Designing a minibinder against gamma-glutamylcyclotransferase

The binder covers a patch of strands and neighbouring loop on gamma-glutamylcyclotransferase from Wenzhouxiangellaceae, where aromatic side chains lie among acidic ones. All structures and effects on binding described here are computed, and none has been checked by experiment.

Target sequence: MKKSSVHYLAYGSNLHPARLEARLGPVTCLGKVALPGWRLCFDKRGSDGSAKANLRAAPGTGQVAWGAVFRLNRAQYAELDRFEGAGRGYETFWLDLMLAGREQAALTYLSPSHWLTDNTQPYDWYRDLVLAGARYHEFPKDYCAAIARIPAVEDSDTKRAARQNSLLGSTGCAGRGDREEDEKQARKP

Starting binder: MDEMIAIQRVAYEYLVEKLEVNPGELNLKALYEDARKEMESRGVSTSKFTFRELKALYRVARQ

Predicted starting complex, target first:
Amino acid sequence: MKKSSVHYLAYGSNLHPARLEARLGPVTCLGKVALPGWRLCFDKRGSDGSAKANLRAAPGTGQVAWGAVFRLNRAQYAELDRFEGAGRGYETFWLDLMLAGREQAALTYLSPSHWLTDNTQPYDWYRDLVLAGARYHEFPKDYCAAIARIPAVEDSDTKRAARQNSLLGSTGCAGRGDREEDEKQARKP
Amino acid sequence: MDEMIAIQRVAYEYLVEKLEVNPGELNLKALYEDARKEMESRGVSTSKFTFRELKALYRVARQ
């Protein structure tokens, strides 16, 4: 086989393994990475009328974004590309990053400017999903706090909101003995 | 970032095509110059497309 695996950089809703593994099956996490000269934005126009996460270059500003790197096999990459790929407002981008003291190329998805919006907010469940992923990977506290402060709106599609919140309650929040807590957290907020 | 996204798209697609036709090791300097010409023909500015960027994309395309 010509291509057996790819390193994928997640920075948004795919940060949390519950979300990512629900789509791709079990993945290998290689760890968190700092992205100097990048900033996290919620400015990509979503098909559901809300804003989604994007990374913007911010060279020379001292800003640092954060992400997590996953190793995907060929089938997982193909599946990821189906739901992230061209025509959905994201484009592939190979980003050099430092992982475990080594410079490596990782695939990510960035939004070109004609998909961006400045007058739309993320849904609260979407921002919370990004935040949960950031906390799971132990990104810096100030970075997580900044995500928590991003303005968000309630999703009027209550079934969609409940489904998204239950994903975190069923896997991401559960320790080995937390099943009762997960069921309560999976209920609508 | 629009410019860099476009540069990578053109260069990566070009490299994948060349490796599919000729999977042996290719002349990276020649590939760089040809990729720049392809970008120009598509109206993509080459000002931020360095040989270092080509080498990185070539390694990725061979994976």

The binder's Met1, in a loop, rests against target Trp38, Ala57 and Phe93. Its helix 1 meets target Glu91, Phe93, Trp94, Pro112 and Ser113, while helix 3 also reaches Trp94. Each trial mutates the best binder so far, called the incumbent.

Trial 1. What does p.Gln8Asp/p.Leu57Ile, in helices 1 and 3, do to binding? Prediction: It is expected to reduce affinity sharply. Binder Gln8 lies against target Phe93 and Trp94 and hydrogen-bonds to the Trp94 backbone, while binder Leu57 touches the same tryptophan. The variant cannot be placed reliably on the target. Aspartate's shorter reach or isoleucine's different branching could be responsible, but the pair does not separate them.

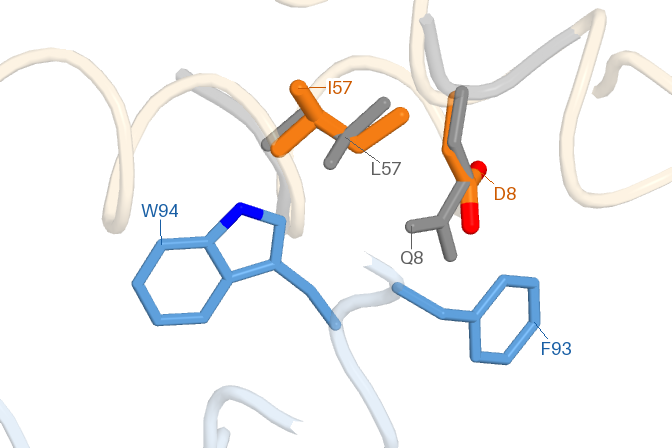
Mutations p.Gln8Asp/p.Leu57Ile are laid onto the earlier pose, with old side chains gray, new ones orange, and target Phe93 and Trp94 blue. In every panel, a dashed line is a polar contact in that particular model; some don't hold up in repeat predictions, and the text doesn't count them.

Trial 2. How does p.Arg52Lys in helix 3 fare? Prediction: It scores about level with the starting design, which remains the incumbent. Binder Arg52 only grazes target Glu103, and lysine makes no lasting contact. Exchanging one positive side chain for another probably matters little at this edge of the interface.

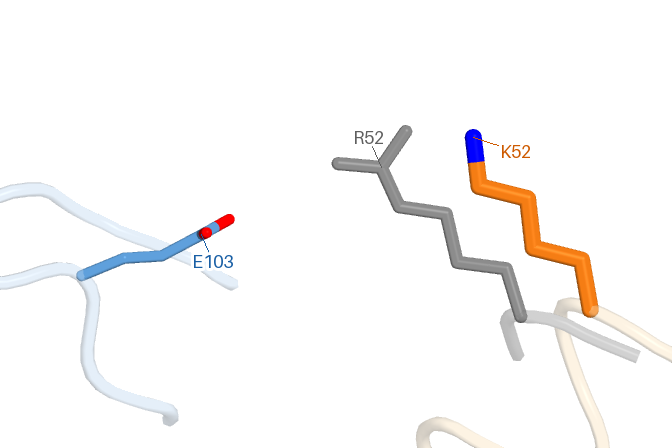
Mutation p.Arg52Lys is shown with target Glu103.

Trial 3. What follows from p.Asn27Asp/p.Val60Ala, in a loop and helix 3? Prediction: The pair is predicted to improve binding and is carried forward. Binder position 27 has no persistent target contact before or after. Binder Ala60 keeps valine's contact with target Trp94 and adds a backbone hydrogen bond to target Lys3. Elsewhere, binder Arg59 gains a salt bridge to target Asp96, while binder Arg9 loses one to target Glu91. The smaller alanine may let helix 3 settle more favorably, though neither mutation can be credited alone.

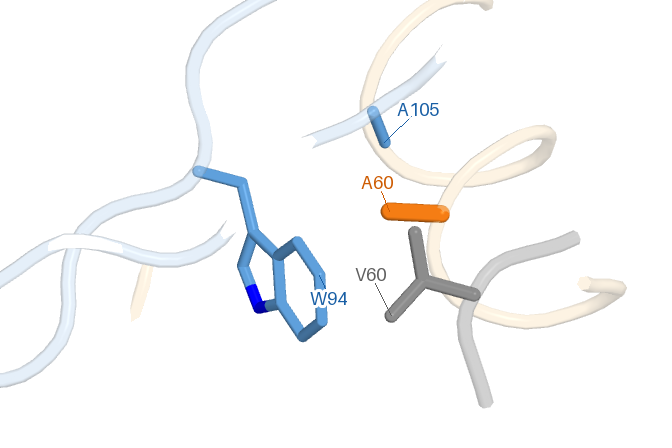
Mutation p.Val60Ala is shown with target Trp94 and Ala105.

Trial 4. What happens with p.Arg59Met in helix 3? Prediction: The variant is expected to be a much weaker binder and is set aside. In the incumbent, Arg59 forms salt bridges with target Asp96 and Glu103; with methionine, no dependable binding arrangement emerges. Methionine is long and flexible but neutral, which suggests that this acidic patch favors a positive partner.

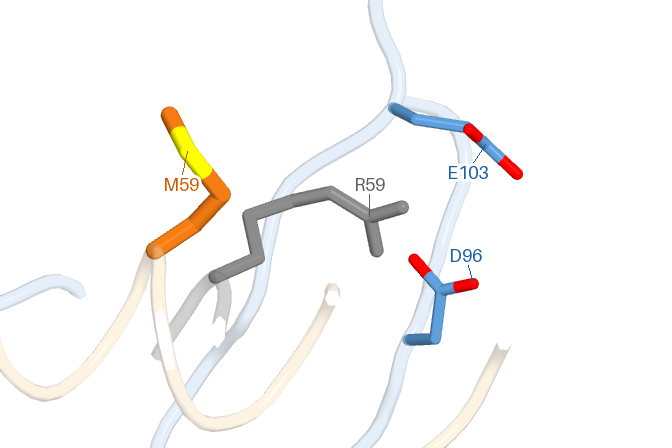
Mutation p.Arg59Met is shown with target Asp96 and Glu103.

Trial 5. How does p.Tyr12Phe, which removes a hydroxyl from helix 1, compare? Prediction: Affinity is expected to stay about the same, and tyrosine is retained. Phenylalanine gives up a hydrogen bond to target Lys3 but still leans on target Trp94, and binder Ala56 comes into contact with target Asp96. The hydroxyl appears dispensable with the ring in place.

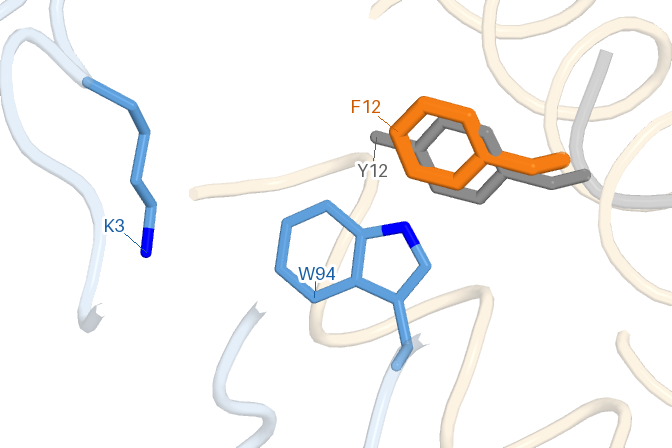
Mutation p.Tyr12Phe is shown with target Lys3 and Trp94.

Trial 6. What is the effect of p.Ala56Met in helix 3? Prediction: It is expected to enhance affinity greatly, and the variant becomes the incumbent. Binder Ala56 scarcely reaches target Asp96, whereas methionine lies along target Trp94, Leu95 and Asp96. Its flexible, nonpolar side chain probably buries a stretch of strand that alanine leaves uncovered.

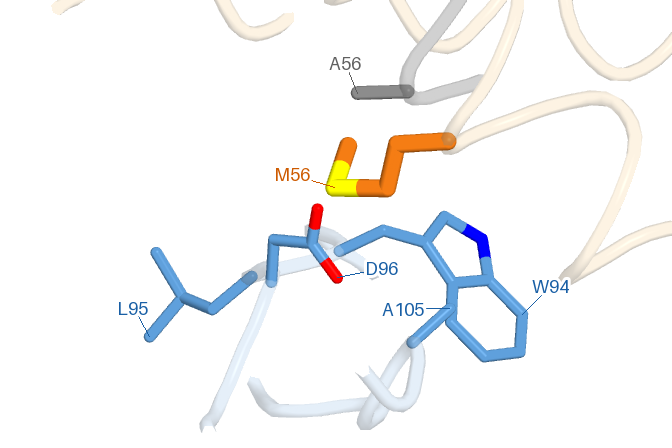
Mutation p.Ala56Met is shown with target Trp94, Leu95, Asp96 and Ala105.

Trial 7. Where does p.Asp2Trp/p.Ile5Asn, early in helix 1, leave the design? Prediction: It scores far below the incumbent and is dropped. Binder Asp2 sits against target Pro112 and Ser113, hydrogen-bonding to the serine's backbone and side chain. Binder Ile5 fits against target Glu91, Phe93 and Pro112. The variant has no trustworthy pose, and either the bulky ring or the loss of nonpolar packing could be the cause.

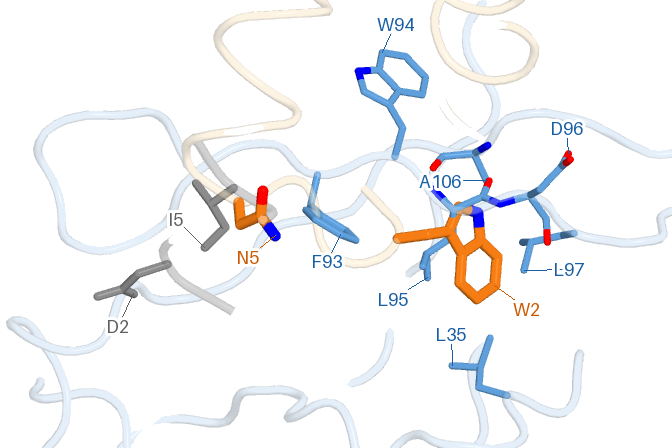
Mutations p.Asp2Trp/p.Ile5Asn are laid onto the earlier pose, with target residues including Phe93, Trp94, Leu95 and Asp96.

Trial 8. What does p.Ile5Thr do on its own? Prediction: It is predicted to impair binding severely, so isoleucine stays. Isoleucine's packing with target Glu91, Phe93 and Pro112 gives way to glancing contacts with Glu91, Thr92 and Phe93, and the binder shifts. Threonine branches similarly but is smaller and more polar, so nonpolar bulk seems to help seat helix 1.

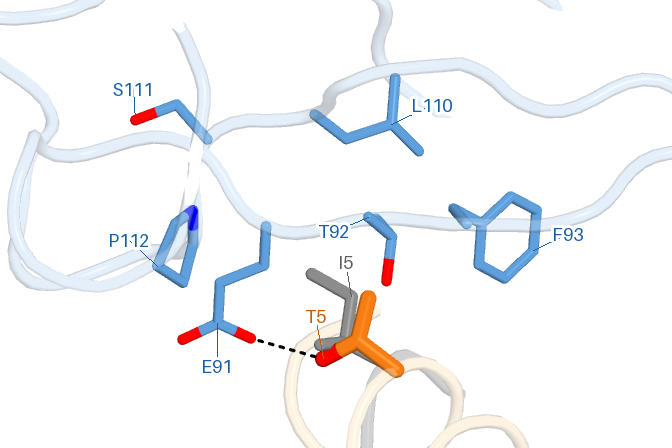
Mutation p.Ile5Thr is shown with target residues including Glu91, Thr92, Phe93 and Pro112.

Trial 9. How does the design respond to p.Asp2Ile/p.Met4Leu in helix 1? Prediction: It underperforms the incumbent in silico by a wide margin and is not kept. Binder Leu4 touches target Phe93 as methionine does. Binder Ile2 still meets target Pro112 and Ser113, but the hydrogen bonds to the serine disappear. Their loss is a plausible cause, although leucine may also contribute.

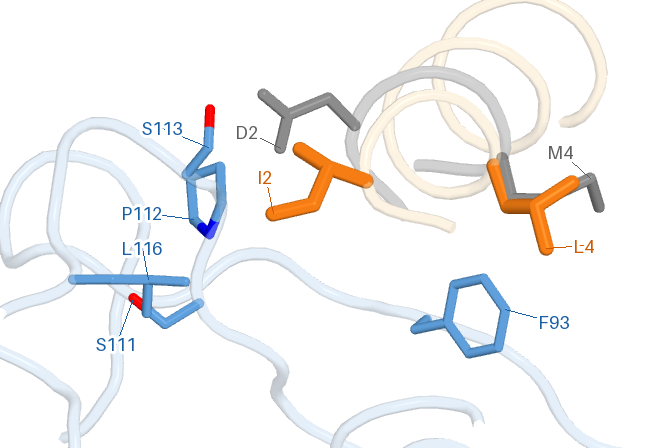
Mutations p.Asp2Ile/p.Met4Leu are shown with target residues including Phe93, Pro112 and Ser113.

Trial 10. What comes of p.Gln8Arg in helix 1? Prediction: It is expected to reduce affinity greatly, and the incumbent stands. Glutamine fits against target Phe93 and Trp94 and bonds to the Trp94 backbone, while the arginine variant cannot be positioned with confidence. A neutral amide can both donate and accept hydrogen bonds, which may suit this strand better than a charged group of different length.

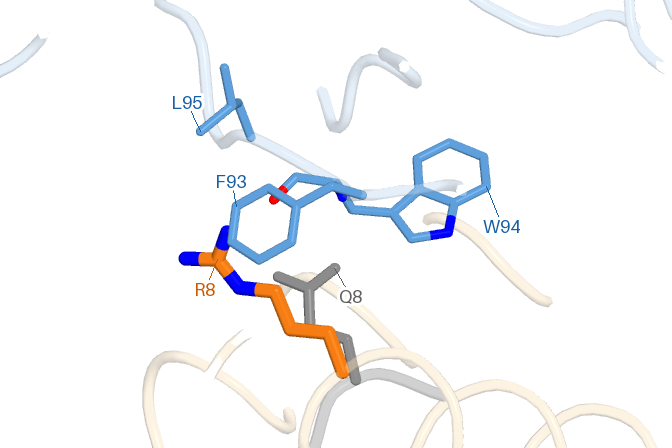
Mutation p.Gln8Arg is laid onto the earlier pose, with target Phe93, Trp94 and Leu95.

Trial 11. How does an aromatic ring fare in p.Asp2Phe? Prediction: The variant is expected to be a far weaker binder and is discarded. Phenylalanine preserves contact with target Pro112 and Ser113 but loses the hydrogen bonds to Ser113. This single mutation supports the reading of trial 9: packing alone seems insufficient here.

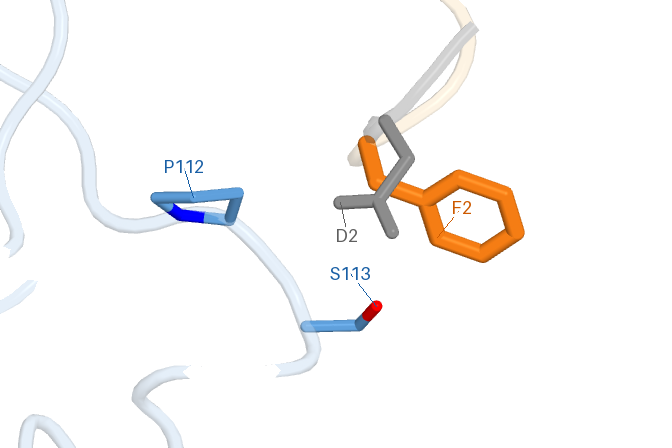
Mutation p.Asp2Phe is shown with target Pro112 and Ser113.

Trial 12. What happens when p.Ile5Glu adds a charge to helix 1? Prediction: The variant scores far below the incumbent, which is retained. In place of isoleucine's packing across target Glu91, Phe93 and Pro112, glutamate touches Glu91 and hydrogen-bonds to target Thr92. The pose shifts, leaving binder Glu5 and Asp2 both near the negative Glu91. Asp2 loses target Pro112 and its bond to the Ser113 backbone, binder Met1 trades target Trp38 for Leu110, and binder Gln63 reaches target His7. Repulsion and lost packing probably outweigh the new contacts.

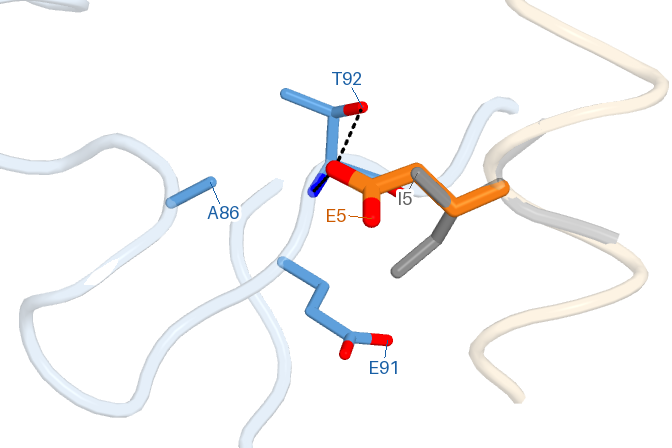
Mutation p.Ile5Glu is shown with target Ala86, Glu91 and Thr92, the old binder laid onto the new pose.

Trial 13. What does the neutral amide of p.Asp2Gln bring? Prediction: It is predicted to impair binding, so aspartate stays. Glutamine keeps the contact with target Pro112 and the hydrogen bonds to target Ser113 but no longer nestles against the serine. Those bonds may explain why it costs less than phenylalanine, while the shorter, charged aspartate seems to fit better.

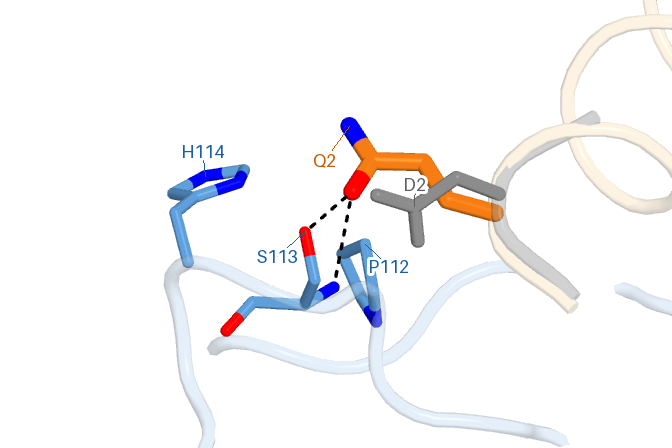
Mutation p.Asp2Gln is shown with target Pro112, Ser113 and His114.

Trial 14. How does p.Leu57Glu in helix 3 affect binding? Prediction: It is expected to reduce affinity steeply and is not adopted. Leucine rests on target Trp94, whereas the glutamate variant yields no reliable pose. A carboxylate is costly to withdraw from water and is probably a poor substitute for hydrocarbon against this ring.

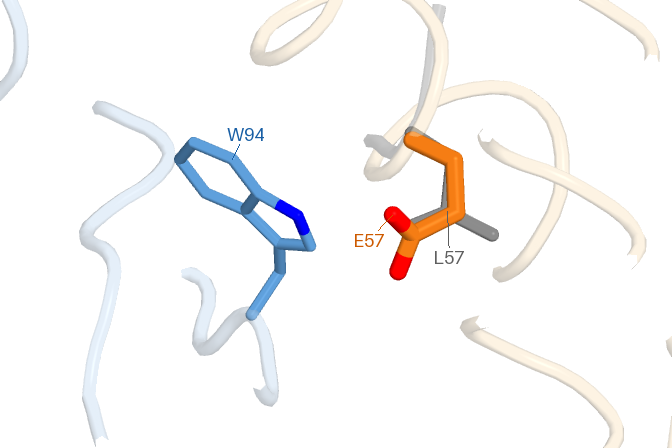
Mutation p.Leu57Glu is laid onto the earlier pose, with target Trp94.

Trial 15. What results from p.Met56Arg in helix 3? Prediction: It underperforms the incumbent in silico, and methionine remains. Arginine keeps the contacts with target Trp94, Leu95 and Asp96 and adds a salt bridge to Asp96. Binder Gln63 gains a hydrogen bond to target His7, while binder Met4 loses target Phe93. The contacts alone do not settle the cause, but that loss and the cost of partly burying a charge may outweigh the gains.

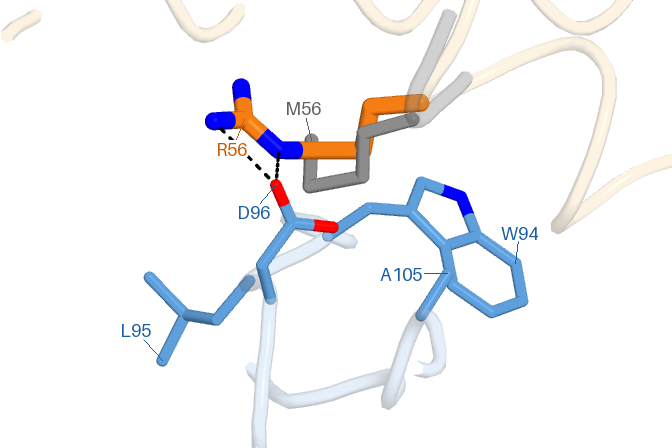
Mutation p.Met56Arg is shown with target Trp94, Leu95, Asp96 and Ala105.

The best design is that of trial 6, carrying p.Asn27Asp/p.Ala56Met/p.Val60Ala. It is expected to be a much stronger binder than the starting design, and its interface is modelled with confidence.

Final binder: MDEMIAIQRVAYEYLVEKLEVNPGELDLKALYEDARKEMESRGVSTSKFTFRELKMLYRAARQ

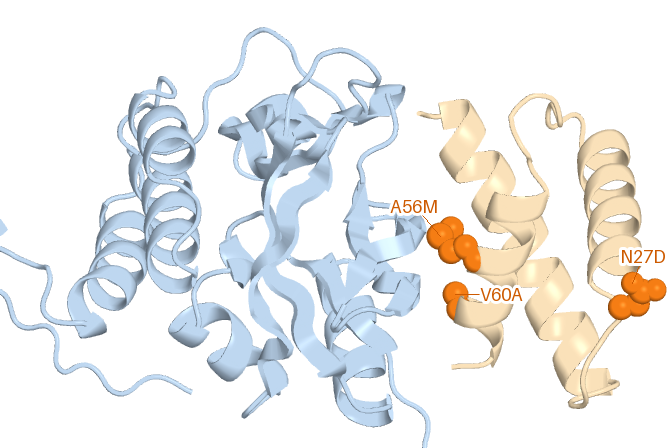
The whole final complex shows the target in pale blue and the binder in pale orange, with side chains that differ from the start as orange spheres.

Against this target, the predictions favor covering Phe93 and Trp94 with nonpolar side chains, supported by well-placed polar contacts. In binder helix 1, they favor Asp2 for hydrogen bonds to target Ser113, the nonpolar bulk of Ile5, and the amide of Gln8 at the target's Trp94 backbone. Tyrosine and phenylalanine serve about equally at binder position 12. Binder Met1 and Met4 also cover target Phe93, though neither is varied alone.

In binder helix 3, the predictions favor a long, nonpolar Met56 along the target strand, Leu57 against target Trp94, and a positive Arg59 beside target Asp96. The binder's small Ala60 has support only as part of a pair. The changes to avoid in the binder are nonpolar residues at position 2, polar or acidic ones at 5, charges at 8, 56 or 57, and loss of the charge at 59.